# Mutating an antibody against DNA polymerase III subunit beta

The target is DNA polymerase III subunit beta from Clostridium botulinum, possibly just one domain of it: MKFIISRKDLLNRLNGISEAITNSSSEALLKDIVIVAGYNTLYLMGKYLDFKITLQTNCEVLEVGTILVESEIFKNIIEDIDDDYITVKSFDHNCINISSINSNLNIFTKNITTYL

The starting antibody Fv, numbered sequentially along each chain: VH: DVQLQESGPSLVKPSQTLSLTCSVTGDSITSGRMSWIRKFPGNRLEYMGFVYSNGGKNYNPSLKSRISITRDTSKNQYYLDLNSVTTEDTATYYCANRRTHYWGQGTLVTVSA VL: DIVLTQSPATLSVTPGNSVSLSCRASQSIGDLLHWYQQKSHESPRLLIKYAKTLASGIPSRFSGSGSGTDFTLSINSVETEDFGMYFCQQGFSPVLTFGGGTKLEIK

In silico complex, binder last:
Amino acid sequence: MKFIISRKDLLNRLNGISEAITNSSSEALLKDIVIVAGYNTLYLMGKYLDFKITLQTNCEVLEVGTILVESEIFKNIIEDIDDDYITVKSFDHNCINISSINSNLNIFTKNITTYL
Amino acid sequence: DVQLQESGPSLVKPSQTLSLTCSVTGDSITSGRMSWIRKFPGNRLEYMGFVYSNGGKNYNPSLKSRISITRDTSKNQYYLDLNSVTTEDTATYYCANRRTHYWGQGTLVTVSA
Amino acid sequence: DIVLTQSPATLSVTPGNSVSLSCRASQSIGDLLHWYQQKSHESPRLLIKYAKTLASGIPSRFSGSGSGTDFTLSINSVETEDFGMYFCQQGFSPVLTFGGGTKLEIK
């Protein structure tokens, strides 16, 4: 998986999923997000109990694929990047690189087979 | 170009509320996440809390019952209120930008009878 | 909370020699570790971001390495201006945590 996206567009979708989940009940907490890179489109999916939400945005997709990330951790990392555009690329089994003009970092992703 | 300046009292009595201001120049406070951090005697640093770009709050759980962080975007200022202080709250207080990693100069606050 | 353990607590060095400072995280944080320097009566200054990226204006004698849980700050040929406190900080969790610091002092 590899895509290039506006930091603001990505954060808008991450925040939109979080807001929808927390509005579904007072006890709701978004834990994980599935990110699917399709042809020129990124799909972001979250759930809590029976409530599910999928949001999408256009971006440059260089390689299709799927990752699973912790919502709060991923959102925190993206929020703290001081650049307008970011590149996300999967490598090895459970790793992604997040890069921009002034940032280059690697983090682990969760195993997608653990997603219920 | 971006500057952060902490201001407020240098002496506060136990049980009172500690109130500090962070003034930001050279950038809008809505463009980055601003944190309050304190340094105790003995060089221990403690994150206190911050305000998200959308206005939401995140507080260190150890302070959650006593802390309030607010902002005034028209004045480009952040505020820290720490209630019910004790002598253990004596520290140098900093505001810092989490995206650019710039810190203010810090202000020493002593909590003493 | 993610605990960062710095070692040694104090490091005495003669200028011109090289040193390494250690920071260990209680869980994997990927590359989300930053290094700060704080001299007496000054605010912390960023040295290294994301484990290994040199901050703007920082001399090339500073370098960072490591990933996951084990991180190192290296100072090649220490200069007299380098003495002071060094802190690591994780940016992986929204609740930031700091190491206890390493004091670099003249031998």
């Amino acid at each position: 998986m590899k895509f290039i996206i506006s930091r603001k567009d990505l954060l808008n979708r991450l925040n939109g999923i979080s807001e929808a989940i927390t509005n579904s009940s007072s006890e709701a907490l978004l834990k994980d997000i599935v990110i699917v890179a399709g042809y020129n489109t990124l799909y972001l999916m979250g759930k809590y109990l029976d409530f599910k939400i999928t949001l999408q945005t256009n971006c440059e997709v260089l390689e299709v694929g799927t990752i699973l990330v912790e919502s709060e951790i991923f959102k925190n990392i993206i929020e703290d990047i001081d650049d307008d555009y970011i590149t996300v690329k999967s490598f090895d089994h459970n790793c992604i690189n997040i890069s921009s003009i002034n940032s280059n970092l690697n983090i682990f992703t969760k195993n997608i087979t653990t997603y219920l | 170009d971006v500057q952060l300046q902490e201001s407020g009292p240098s002496l506060v009595k136990p049980s009172q509320t500690l109130s500090l201001t962070c003034s930001v120049t050279g950038d809008s406070i809505t463009s980055g996440r601003m944190s309050w951090i304190r340094k105790f005697p003995g060089n221990r640093l403690e994150y206190m809390g911050f305000v998200y770009s959308n206005g939401g709050k995140n507080y260190n759980p150890s302070l959650k019952s006593r802390i309030s962080i607010t902002r005034d975007t028209s004045k480009n200022q952040y505020y820290l209120d720490l209630n019910s202080v004790t002598t253990e709250d004596t520290a140098t207080y900093y505001c810092a930008n989490r995206r650019t990693h710039y810190w203010g100069q810090g202000t020493l606050v002593t909590v003493s009878a | 909370d993610i605990v960062l353990t710095q070692s040694p607590a104090t490091l005495s060095v003669t200028p011109g020699n090289s040193v390494s400072l250690s920071c260990r995280a209680s869980q994997s944080i990927g590359d989300l570790l930053h290094w700060y320097q704080q001299k007496s009566h000054e605010s912390p200054r960023l040295l290294i971001k994301y484990a290994k990226t040199l901050a703007s204006g920082i001399p090339s004698r500073f370098s960072g390495s490591g990933s996951g849980t084990d991180f190192t700050l290296s100072i090649n040929s220490v200069e007299t201006e380098d003495f002071g406190m060094y802190f690591c900080q994780q940016g992986f969790s929204p609740v930031l945590t700091f190491g206890g610091g390493t004091k670099l002092e003249i031998k």

All structures and effects described here are computed predictions, with none measured in the lab.

## 1. What does a hydroxyl do at light-chain 92?

In CDR-L3, F92 packs against target I73, and its backbone hydrogen-bonds to target N76. With F92Y, predicted affinity rises, and this design becomes the baseline.

Y92 still rests on I73, but the surroundings shift. Target N76 loses its hydrogen bonds to light-chain 91 and 92 and to heavy-chain R33 and R98. Heavy-chain Y52 now bonds to it instead and packs against both it and target K75. The gain may come from this rearrangement, since the added hydroxyl has no evident partner.

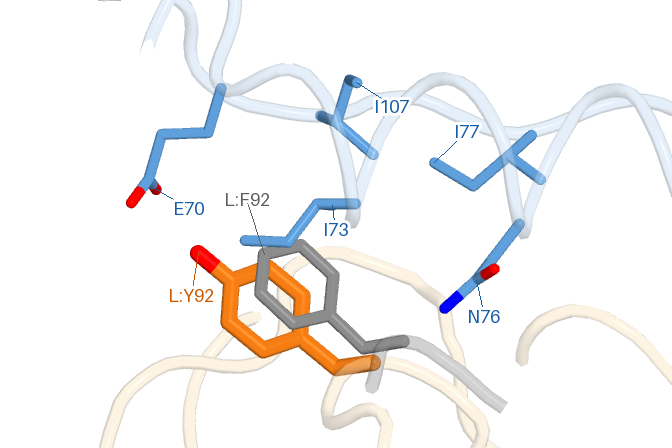
Light-chain F92Y near target I73 and N76, with the old side chain gray, the new one orange and target residues blue. These views use one predicted model apiece and draw its polar contacts as dashes; some don't hold up in repeat predictions, and the text doesn't count them.

## 2. Can leucine stand in for light-chain Y50?

Y50, in CDR-L2, lies against S103 and L105 on a target strand. The mutation Y50L is strongly disfavored by the calculation.

No reliable binding pose emerges, so there are no new contacts to inspect. Leucine is hydrophobic too, but it may lack the reach and flat face needed to cover this strand.

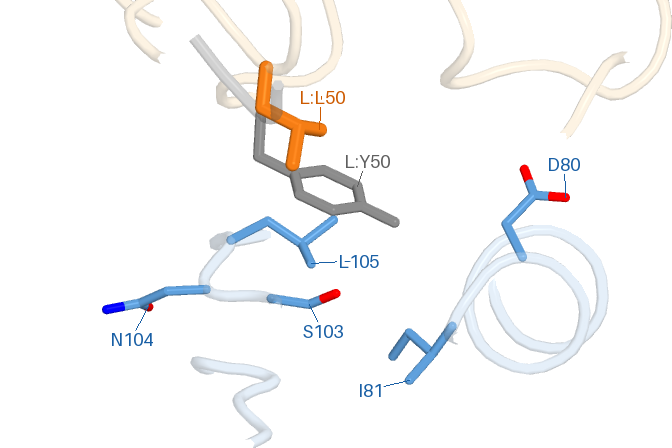
Light-chain Y50L beside target S103, N104 and L105.

## 3. How does a larger ring fare at light-chain 92?

Y92W enlarges the side chain resting on target I73. Predicted affinity falls, so tyrosine stays.

Tryptophan reaches target I77 and I107 as well, and its backbone bonds to N76. Heavy-chain R33 gains polar contacts with target N76 and E79, but heavy-chain Y52 loses its hold on K75 and N76. Extra hydrophobic contact here apparently fails to repay the disturbance nearby.

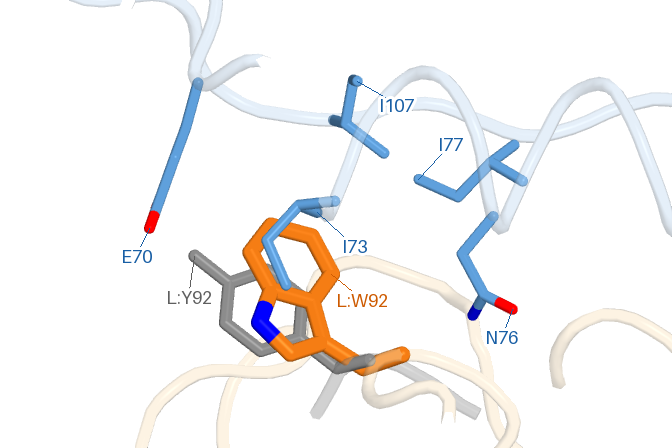
Light-chain Y92W among target I73, I77 and I107.

## 4. What if light-chain P94 becomes methionine?

In the baseline, this CDR-L3 proline packs against E72 on a target helix. P94M leaves predicted affinity about level and is not kept.

Methionine leans on target N76 instead. Heavy-chain R33 and R98 regain hydrogen bonds to N76, while heavy-chain Y52 loses its own, along with its packing on K75. The exchanges seem to cancel.

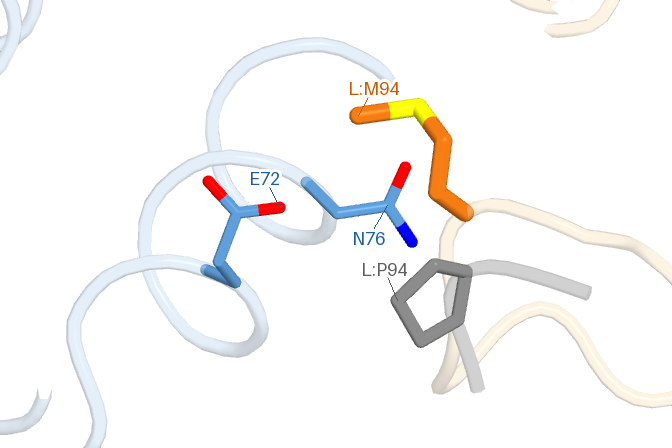
Light-chain P94M with target E72 and N76.

## 5. What does another arginine do in CDR-H3?

Heavy-chain T100 only grazes D82, in a target loop. The calculation is essentially indifferent to T100R, and threonine remains.

R100 forms a salt bridge with D82, but neighboring heavy-chain R99 gives up its own. The bridge has changed hands, which probably explains why nothing is gained.

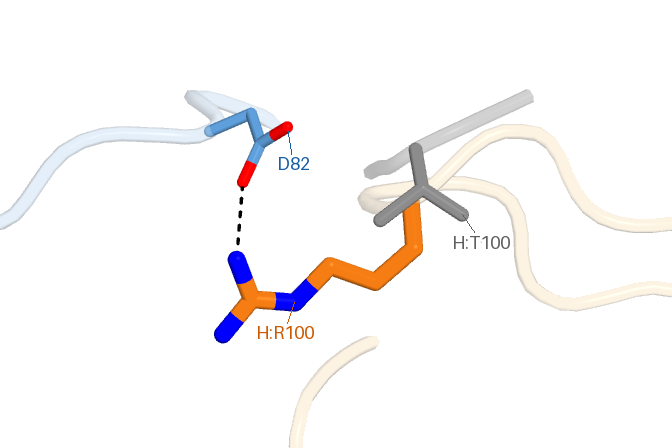
Heavy-chain T100R next to target D82.

## 6. Does light-chain D31 need its charge?

In CDR-L1, D31 packs against target L105 and N106. Both its backbone and its side chain hydrogen-bond to the backbone of N106. Predicted affinity falls sharply with D31N.

The complex can no longer be modelled with confidence. Asparagine is nearly the same size, but replaces a charged, hydrogen-bond-accepting oxygen with a donor group. That may spoil the pairing with the target backbone.

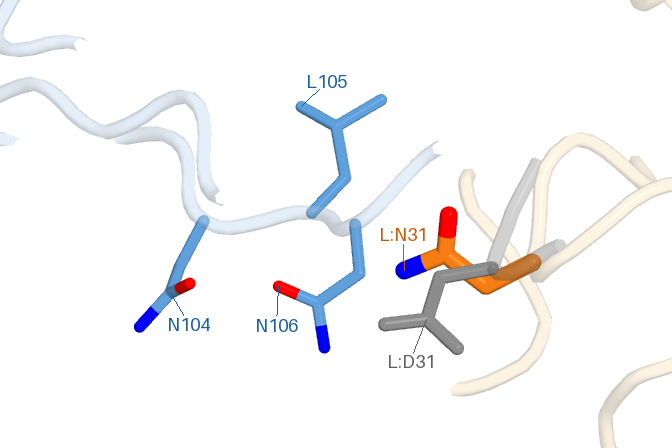
Light-chain D31N alongside target N104, L105 and N106.

## 7. Does lysine suit heavy-chain 52?

Y52, in CDR-H2, packs against target K75, N76 and E79 and hydrogen-bonds to N76. The calculation heavily disfavors Y52K.

Lysine makes a salt bridge with E79, as does heavy-chain R33, but it also brings positive charge close to target K75. Heavy-chain S53 loses its side-chain bond to E79, and heavy-chain R99 packs less well. A neutral ring seems the better match for this patch of mixed charges.

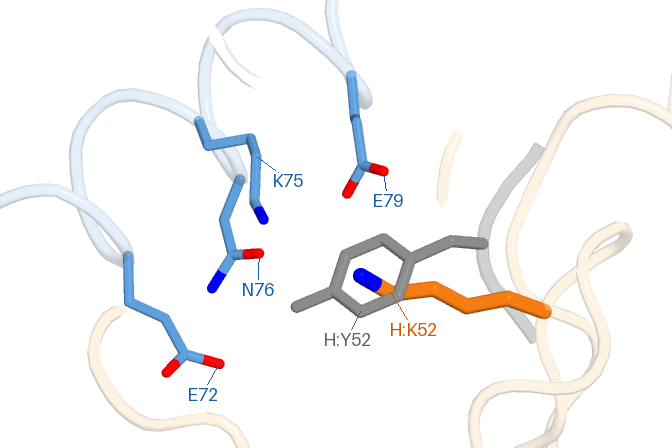
Heavy-chain Y52K facing target K75, N76 and E79.

## 8. Can tyrosine replace heavy-chain R99?

This CDR-H3 arginine packs against target R7, D80, I81 and D82. It forms a salt bridge with D82, though it also sits near the like charge of R7. R99Y lowers predicted affinity.

Tyrosine touches only D80. Relief from any repulsion by R7 appears to be worth less than the lost bridge and packing.

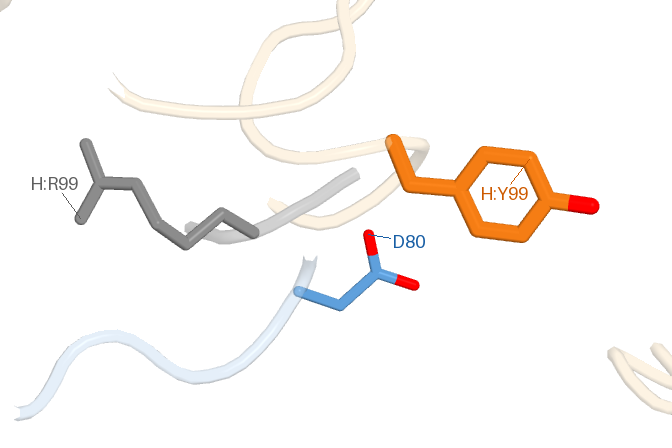
Heavy-chain R99Y near target D80, with the old binder laid onto the new pose.

## 9. What happens with methionine at heavy-chain 33?

R33, in CDR-H1, lies against target N76 and E79 and forms a salt bridge with D80. R33M is disfavored by the calculation.

Methionine preserves the packing but cannot make the bridge, and heavy-chain R99 also loses its bridge to target D82. This suggests that arginine's charge matters on such an acidic surface.

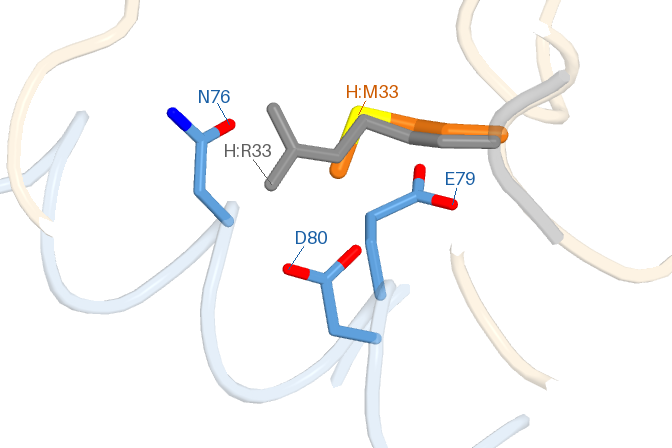
Heavy-chain R33M with target N76, E79 and D80.

## 10. What about a ring at heavy-chain 33?

R33Y replaces the same arginine, the partner of target N76, E79 and D80, with tyrosine. Predicted affinity drops steeply.

This variant has no trustworthy pose. Like methionine, tyrosine lacks the charge, and its rigid bulk may also fit poorly where a flexible chain could lie.

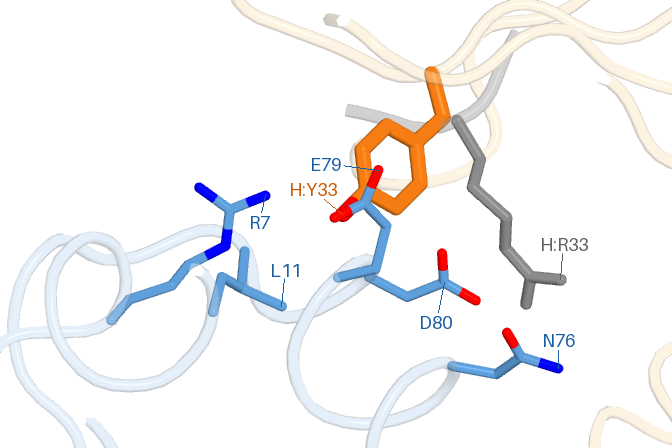
Heavy-chain R33Y laid onto the earlier design's pose, near target N76, E79 and D80.

## 11. How does serine fare at light-chain 94?

P94S puts a small polar residue in place of the proline that packs on target E72. The calculation favors it, and it joins F92Y in the baseline.

Serine hydrogen-bonds to both E72 and N76 on the target, with no other contacts lost. Its hydroxyl likely suits this polar helix face better than proline or methionine, whose side chains only pack against it.

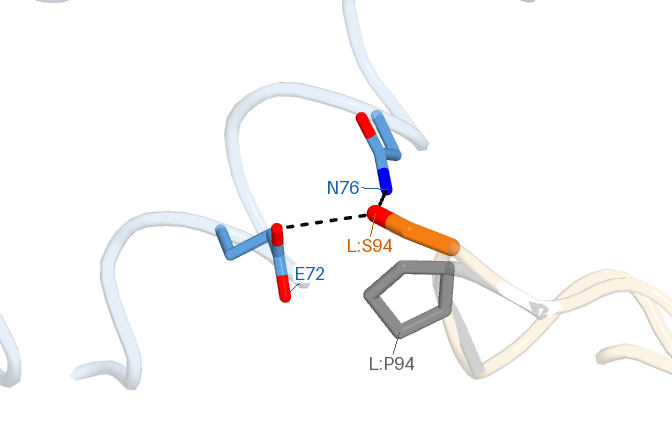
Light-chain P94S beside target E72 and N76.

## 12. Does a positive charge matter at heavy-chain 31?

S31, in CDR-H1, hydrogen-bonds to target R7 through its backbone. With S31K, predicted affinity hardly moves, and serine stays.

Lysine keeps the same bond and adds nothing, as might be expected when the contact belongs to the main chain.

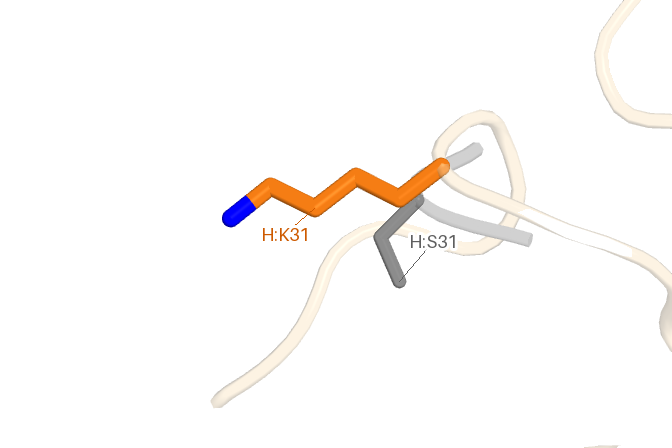
Heavy-chain S31K, with no target residue close enough to be drawn.

## 13. And histidine at heavy-chain 31?

S31H tries a ring on the serine whose backbone meets target R7. The calculation shows no real preference, so the baseline is unchanged.

The backbone bond survives again. Serine, lysine and histidine behave alike, suggesting that this side chain contributes little to the interface.

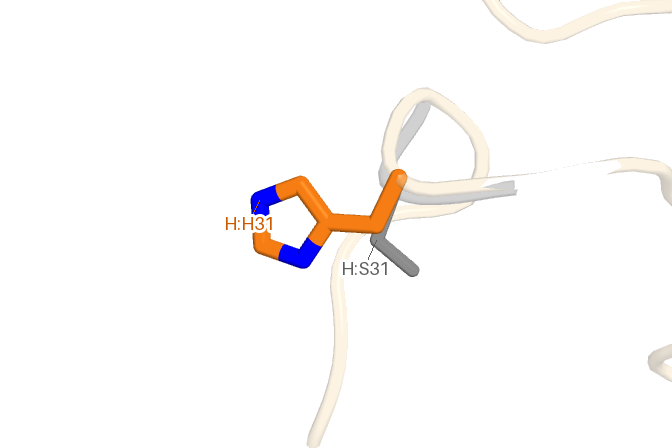
Heavy-chain S31H, with no target residue near enough to appear.

## 14. What does arginine do at light-chain 92?

Y92R swaps the ring on target I73 for a long, charged side chain. Predicted affinity falls a long way.

Arginine forms a salt bridge with target E70 but leaves I73. Heavy-chain Y52 loses its K75 packing and N76 bond, and heavy-chain S31 lets go of target R7. As with tryptophan, new contacts seem unable to make up for dislodging Y52, and here the hydrophobic packing at position 92 goes too.

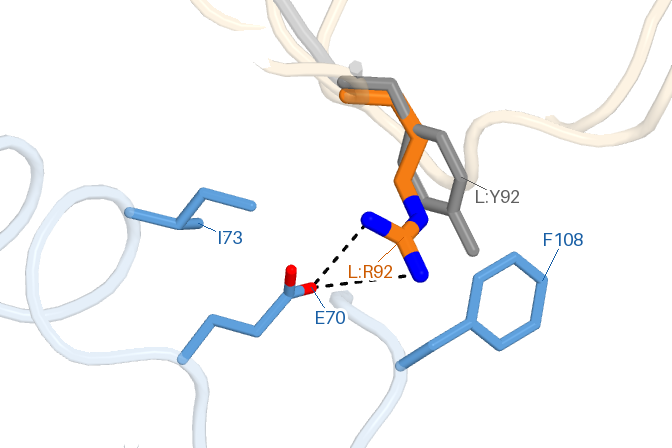
Light-chain Y92R near target E70, I73 and F108, with the old binder laid onto the new pose.

## 15. Can heavy-chain 53 take an acid?

S53, in CDR-H2, hydrogen-bonds to target E79 through both backbone and side chain. S53D is strongly disfavored by the calculation.

Aspartate loses those bonds and places negative charge beside E79. Repulsion probably unsettles the wider interface, since the contacts of heavy-chain S31 with target R7, heavy-chain Y52 with K75, and light-chain S94 with N76 also disappear.

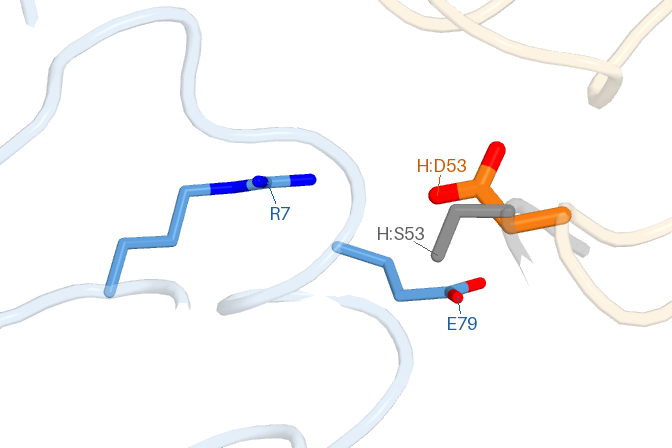
Heavy-chain S53D with target R7 and E79.

## What does this target want from a binder?

The best design carries light-chain F92Y/P94S. It has a confidently modelled interface and higher predicted affinity than the start.

Its sequence: VH: DVQLQESGPSLVKPSQTLSLTCSVTGDSITSGRMSWIRKFPGNRLEYMGFVYSNGGKNYNPSLKSRISITRDTSKNQYYLDLNSVTTEDTATYYCANRRTHYWGQGTLVTVSA VL: DIVLTQSPATLSVTPGNSVSLSCRASQSIGDLLHWYQQKSHESPRLLIKYAKTLASGIPSRFSGSGSGTDFTLSINSVETEDFGMYFCQQGYSSVLTFGGGTKLEIK

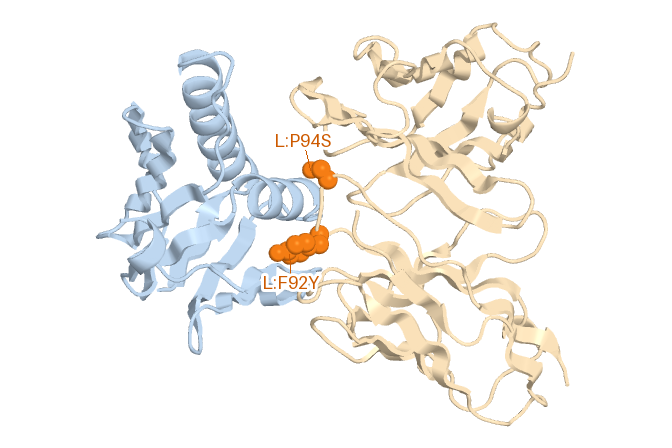
The final complex, with the target pale blue, the binder pale orange and the side chains that differ from the start as orange spheres.

Along the target helix from E72 to D80, the predictions favor tyrosine at light-chain 92 over I73 and tyrosine at heavy-chain 52 across K75 and N76. They also favor small hydrogen-bond donors: serine at light-chain 94 for E72 and N76, and at heavy-chain 53 for E79.

Acidic target D80 and D82 are best met by arginines at heavy-chain 33 and 99. Heavy-chain R98 also bridges to D80, though it was never varied. On the target strand from S103 to N106, the predictions favor keeping the ring of light-chain Y50 and the carboxylate of light-chain D31. Heavy-chain 31 and 100 tolerate the changes tried, without benefit.

The calculation argues against placing like charges beside target K75 or E79, against oversizing the ring at light-chain 92, and against trading a well-packed tyrosine for a salt bridge. A new contact seems to help only when it outweighs what its neighbors lose.